User: What is the target, and where does the antibody sit on it?

Expert: It is YlbF from Anaerobranca, a cell fate regulator of the YheA/YmcA/DUF963 family. The antibody Fv lies across a largely helical surface. All structures and outcomes here are computed, so they forecast binding without measuring it.

User: Here are the sequences, numbered sequentially along each chain rather than by an antibody scheme.

Target: MNIYDKAYELAKSLKELPEYKEYQRLAEIIKKDSNTLEILLDFRKKNYEIQKMQLAGKTVDPKKIEEGKKLYEIIKLNKYANDFLAMEYRLGKIILDLQRILGESIKMEFPVEDITH

Starting Fv: VH: QVQLQQSGPGLVKPSQTLSLTCGISGDLSHTRYAEWNWLRQSPSRGLEWLGRTYMSSSGKNDYAVSMKSRITINPDTSRNQFSLQLNSVTPEDTAVYYCARNGEGSSISSRDLIEVWGRGTLVTVSS VL: QSVLTQPPSASGTPGQRVTISCSGSSSYFWLMMVNWYQQVPGKPPKLLIYYDNERPSGVSDRFSGSKSGTSASLAISGLQSEDEADYYCEAVDQYTQKPVFGGGTKLTVL

Predicted starting complex, target first:
């Protein structure tokens, strides 16, 4: 079996995950409620900006942190938005696990000591 | 079901190396997918996460920042076990040490939660 | 680098509702998911609450979790003598993906 057949089998298995099915169901519900969708997109944008700065080792503007906290409190009151973010978090963990497994299984590093001389 | 069996000496002298082993038995089908942790617990500091291994050929592990200079976790996939080595111990390293695994069985939704724990091993660091 | 702070002790009488707090030193606490563990003396910790407010199968609905932007809370309703234990909160640092535990709360049932 070639690697692309296995990749499509993996993709099929990912689509069957309860986390994926719930994520998609919630996305469809939220898309029909423009008010909830707007709040969720604003929260995700703020969240992304904060995480990007943390990964770069930068200090985040306290005003952005406070804005994020306020949006979080609003999101908590909306069950669909809150559940959507929880499923996104769980799926993200699964994707990180898959990336780790692939990266650990394949070594692209060639020994320099054996060749350079 | 996975079971964890801990072994190792319960007394270690200051400046020496603490060494513990955690054996894995039961359902081993997910050994390479799981996260295998070491933790410890003392009255003064409560529960502390020390590090984890992925039981992988790359040997990449994660360690707590406070322990990074002294800790090594060694997976041994051929024996279905993983060990803890903590160098240069002091009496402050006296604690009950636990090995633990994230999740149980094939449940994907609980894979990042520490659910399976060993019984614990009291290690005393004393002259 | 995140620190989770819990009160060192809590107490209540049978039938009461008790809450145990867990506050994070990180300005980013609202980005973290909080788990709770129960530890009966002489036993290893046992997962009690995960992802802020979810219960594993077999955990009584007397236990509930909640989280705000600055703190998390474990609530125990209908307090029973069997609930006397140590309780730990845990959060995973989203940047490092490493867990951090609170100092623990010893719950006494009077």

What does the initial interface look like?

Expert: In CDR-L1, light Y28 rests against target I50, Q54 and I65, and light W30 against target F43, I50, G68, K69 and Y72. Light Y51 meets target Y89 and R90, while heavy-chain contacts include target D97, R100 and E104.

User: In which direction does heavy S57->H push binding?

Expert: Neither way, by prediction. The CDR-H2 serine only brushes target E104 and K107, and histidine brushes E104 alone. The larger side chain finds no real grip, and the starting Fv remains the working design.

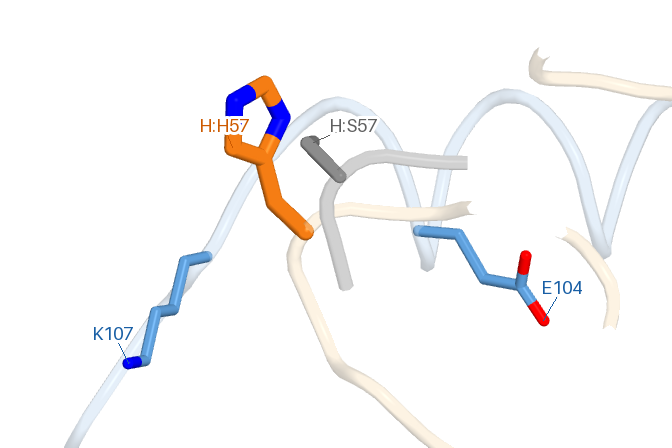
Heavy S57->H near target E104 and K107, with the old side chain gray, the new one orange and target residues blue. Dashes in these pictures mark polar contacts in a single prediction; a bond that most other predictions lack is treated as absent in the text.

User: Will heavy Y54->P/light Y51->H let the binder engage the target more strongly?

Expert: No, far less strongly in the prediction. Heavy Y54 lies against target R100, and light Y51 against target Y89 and R90. Without them, the Fv cannot be placed reliably. Tyrosine rings suit arginine's flat, charged end, and proline may also distort CDR-H2, but either change could be responsible. Neither is kept.

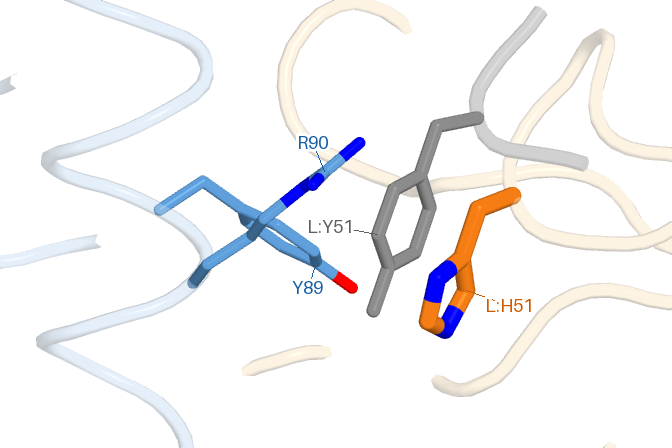
Light Y51->H beside target Y89 and R90.

User: How would binding shift if the binder took on light D93->G?

Expert: It is predicted to strengthen. The CDR-L3 aspartate has no lasting target contact, and glycine only grazes target Y89. Nearby, light Y95 gains contact with target Q51 and L96, while light Q97 loses its hydrogen bond to target K93. Glycine's flexibility may let the loop settle more closely. This becomes the working design.

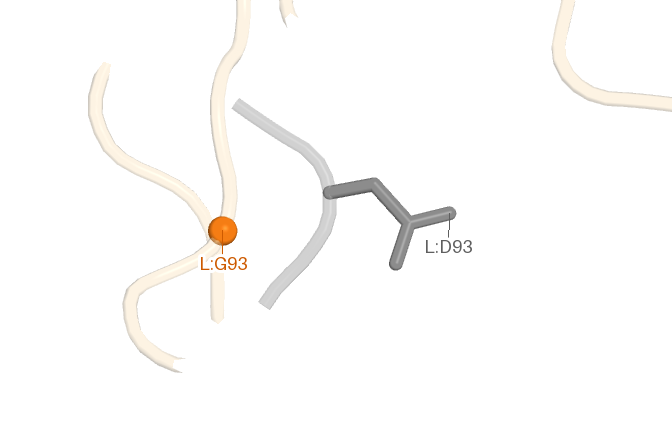
Light D93->G, with no target residue close enough to be drawn.

User: What happens to binding if we go with light Y51->M/Q94->L?

Expert: It is expected to stay roughly unchanged. Methionine extends the tyrosine's contact with target R90 to A86 and Y89. Leucine reaches target G92, K93 and L96 as well as Y89, which the glutamine already touches. Light Q97 regains its hydrogen bond, while heavy R111 loses packing against target D97. The broader contact brings no net benefit, so the working design stands.

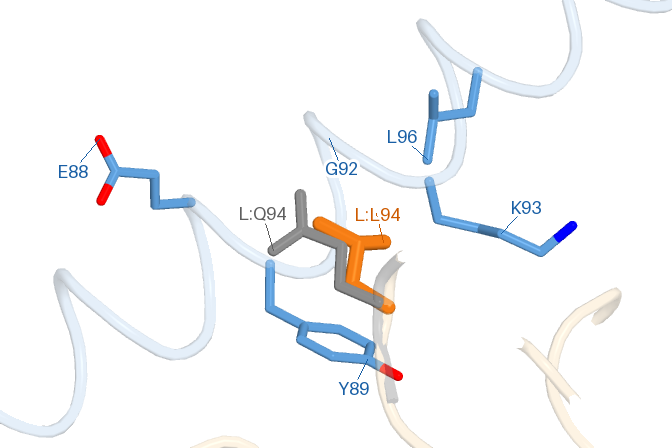
Light Q94->L among target E88, Y89, G92, K93 and L96.

User: In which direction does heavy R111->K/light Q94->L push binding?

Expert: Predicted binding stays put. In CDR-H3, lysine preserves arginine's salt bridge to target D97 but loses the packing there, and still sits near the like charge of target R100. Leucine makes the same nonpolar contacts as before. The changes may offset each other or both matter little, and neither is kept.

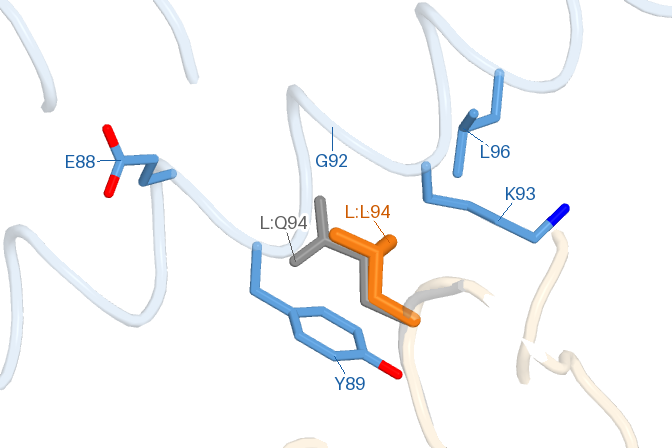
Light Q94->L facing target E88, Y89, G92, K93 and L96.

User: Will light S27->I/Y51->M make it engage more strongly?

Expert: No, predicted binding is far weaker, with no dependable placement. In the working design, the serine skims target I65 and the tyrosine meets target R90. Since methionine was tolerated in another pairing, suspicion falls on isoleucine, whose branched bulk may disturb CDR-L1. The pair is dropped.

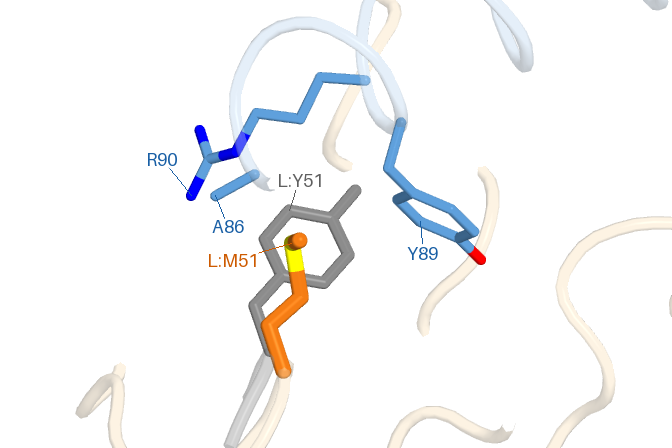
Light Y51->M beside target A86, Y89 and R90.

User: How would binding shift with light Y28->L/W30->T?

Expert: It would likely weaken sharply, and the model cannot settle on a complex. Together these rings cover target F43, I50, Q54, I65, G68, K69 and Y72. Smaller side chains probably leave that largely nonpolar patch poorly covered, though the two losses cannot be separated. Both rings stay.

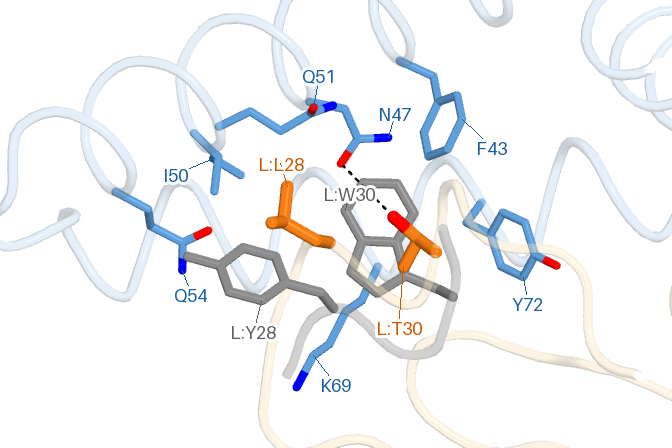
Light Y28->L/W30->T with target F43, N47, I50, Q51, Q54, K69 and Y72.

User: What happens if we go with light Y51->M/E54->Y?

Expert: Predicted binding improves. Methionine again spans target A86, Y89 and R90. The CDR-L2 glutamate has no stable contact, whereas tyrosine hydrogen-bonds to target D83 and lies against A86 and M87. Heavy R111 loses its packing against target D97. A ring with a hydroxyl suits this mix of acidic and nonpolar neighbors, so tyrosine plausibly drives the gain, though it is not tested alone. Both changes enter the working design.

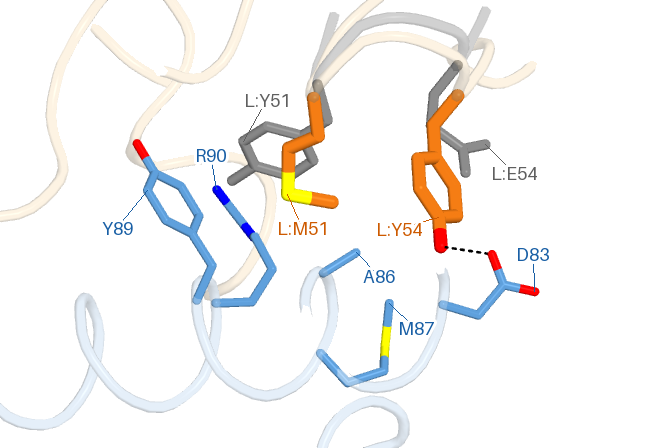
Light Y51->M/E54->Y with target D83, A86, M87, Y89 and R90.

User: In which direction does light W30->F/Q94->L push binding?

Expert: Upward, the model predicts. Phenylalanine retains tryptophan's contacts with target F43, G68, K69 and Y72 but gives up I50, which light L31 picks up. Leucine again adds target G92, K93 and L96. Light K67 gains a hydrogen bond to target Y72, and light M51 loses touch with target Y89. The smaller ring may fit more snugly, but although leucine's earlier pairings were neutral, the credit belongs to the pair. Both are carried forward.

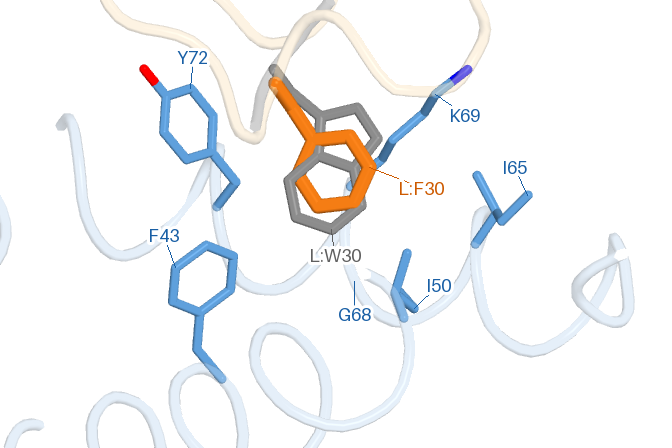
Light W30->F among target F43, I50, I65, G68, K69 and Y72.

User: Will heavy S107->G/light Y54->I make it engage more strongly?

Expert: No, much less strongly according to the model. Glycine loses the CDR-H3 serine's faint contacts with target E19 and R90. Isoleucine only grazes target R90, giving up the tyrosine's hold on D83, A86 and M87. Heavy S58 gains contact with target E104. Losing the ring and hydroxyl seems the likelier cause, though glycine could loosen its loop. Neither is kept.

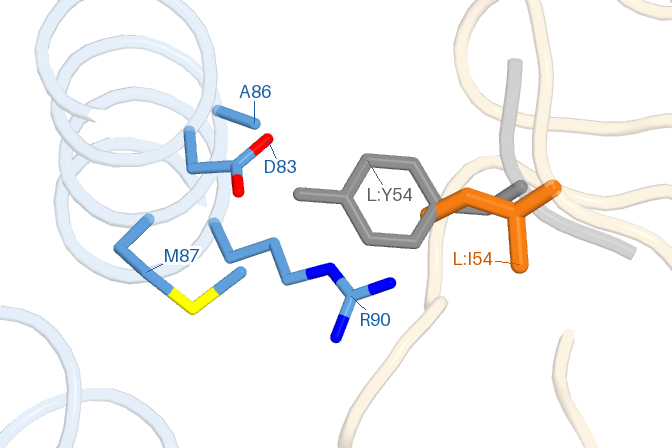
Light Y54->I near target D83, A86, M87 and R90.

User: How would binding shift with light L31->R/M51->L?

Expert: It would probably weaken greatly, and the Fv docks differently. Light L31 sits against target N47 and I50, but arginine merely skims target Q54, L55 and E113. Light position 51 moves from target R90 to Q54 and I65. A long, charged side chain may be unwelcome beside target I50, but the rearrangement obscures each change's role. The working design stands.

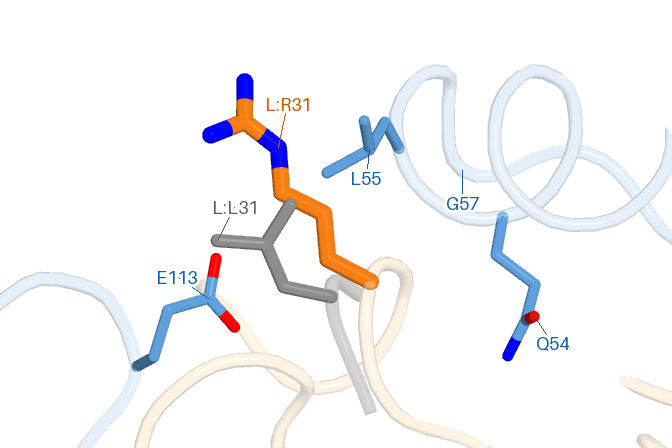
Light L31->R near target Q54, L55, G57 and E113, with the old binder laid onto the new pose.

User: What happens if we go with light F30->L?

Expert: Predicted binding gets far weaker, and no convincing complex forms. This lone change removes the ring lying against target F43, G68, K69 and Y72. Leucine is also hydrophobic, so the site probably needs a broad, flat face, which can nestle over glycine and between aromatic neighbors. Phenylalanine stays.

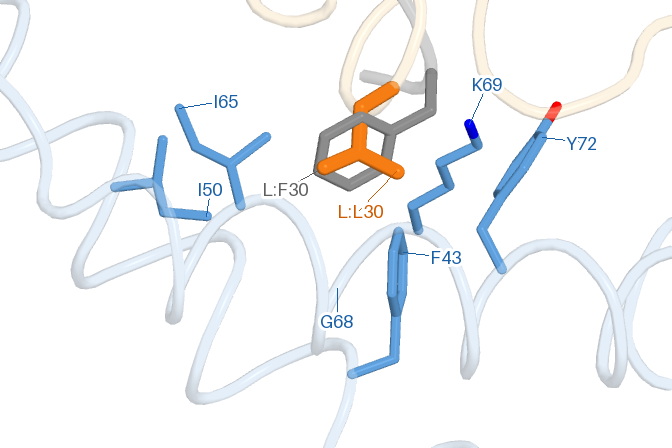
Light F30->L with target F43, I50, I65, G68, K69 and Y72.

User: In which direction does heavy R111->K/light F30->S push binding?

Expert: Steeply downward in the prediction, leaving the placement uncertain. Heavy R111 has no persistent contact in the working design, and lysine was tolerated earlier. The likelier cause is serine, too small and polar to replace the ring between target F43 and Y72. The variant is set aside.

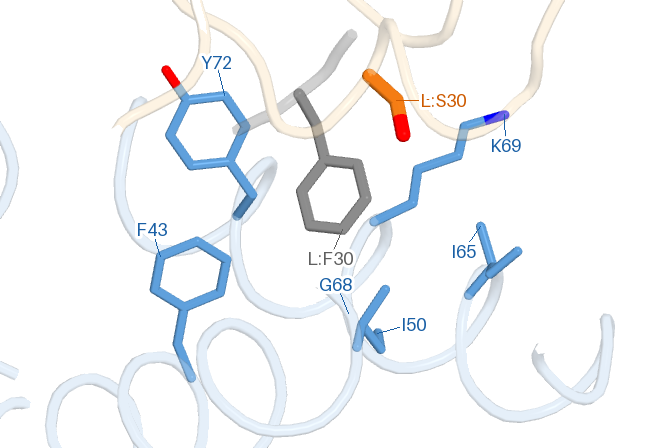
Light F30->S with target F43, I50, I65, G68, K69 and Y72.

User: Will heavy E35->H/light F30->Q make it engage more strongly?

Expert: No, it is expected to bind far less strongly, again without a trustworthy placement. Heavy E35 in CDR-H1 forms a salt bridge with target K93 while sitting near the like charge of D97, and histidine would remove both effects. Glutamine puts a polar amide where the ring meets target F43 and Y72. Losing the ring could suffice, so histidine's effect is unclear. Neither is kept.

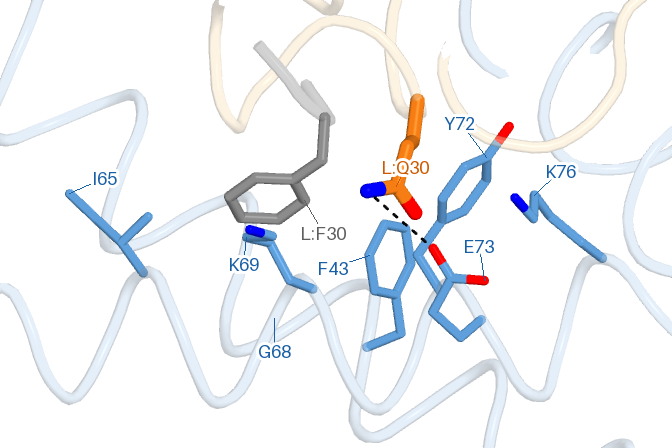
Light F30->Q with target F43, I65, G68, K69, Y72, E73 and K76.

User: Which design comes out best overall?

Expert: The one carrying light W30->F/Y51->M/E54->Y/D93->G/Q94->L, with the heavy chain unchanged. It is predicted to bind far better than the start, with a confidently modelled interface.

Its sequence is: VH: QVQLQQSGPGLVKPSQTLSLTCGISGDLSHTRYAEWNWLRQSPSRGLEWLGRTYMSSSGKNDYAVSMKSRITINPDTSRNQFSLQLNSVTPEDTAVYYCARNGEGSSISSRDLIEVWGRGTLVTVSS VL: QSVLTQPPSASGTPGQRVTISCSGSSSYFFLMMVNWYQQVPGKPPKLLIYMDNYRPSGVSDRFSGSKSGTSASLAISGLQSEDEADYYCEAVGLYTQKPVFGGGTKLTVL

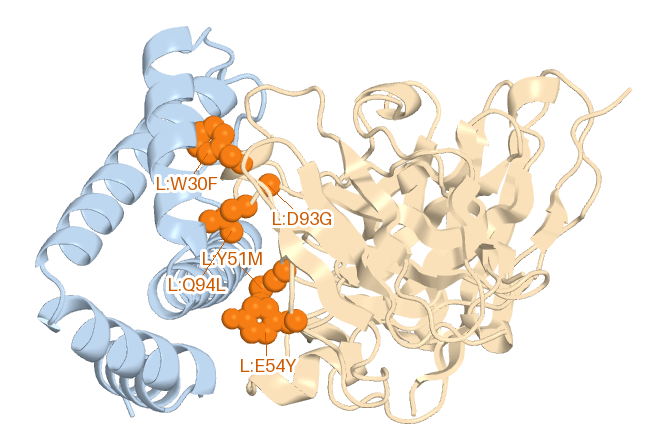
The final complex, with the target pale blue, the binder pale orange and side chains that differ from the start as orange spheres.

User: So what does this target want from a binder?

Expert: The predictions favor an aromatic ring at light 30 against target F43, G68, K69 and Y72, flanked by light Y28 and L31 covering target I50. They favor tyrosine at light 54, pairing a hydrogen bond to target D83 with nonpolar contact at A86 and M87, while light 51 accepts methionine or tyrosine beside target R90. In CDR-L3, glycine at light 93 helps, and leucine at light 94 fits against target Y89 and L96, though its separate benefit is unproven. The heavy chain contributes an acid, E35, facing target K93, and a ring, Y54, against target R100.

The clearest thing to avoid is a nonaromatic side chain at light 30. Branched bulk at light 27, a charge at light 31, and losing the tyrosine at light 28, light 54 or heavy 54 also look risky, though each is seen only alongside another change.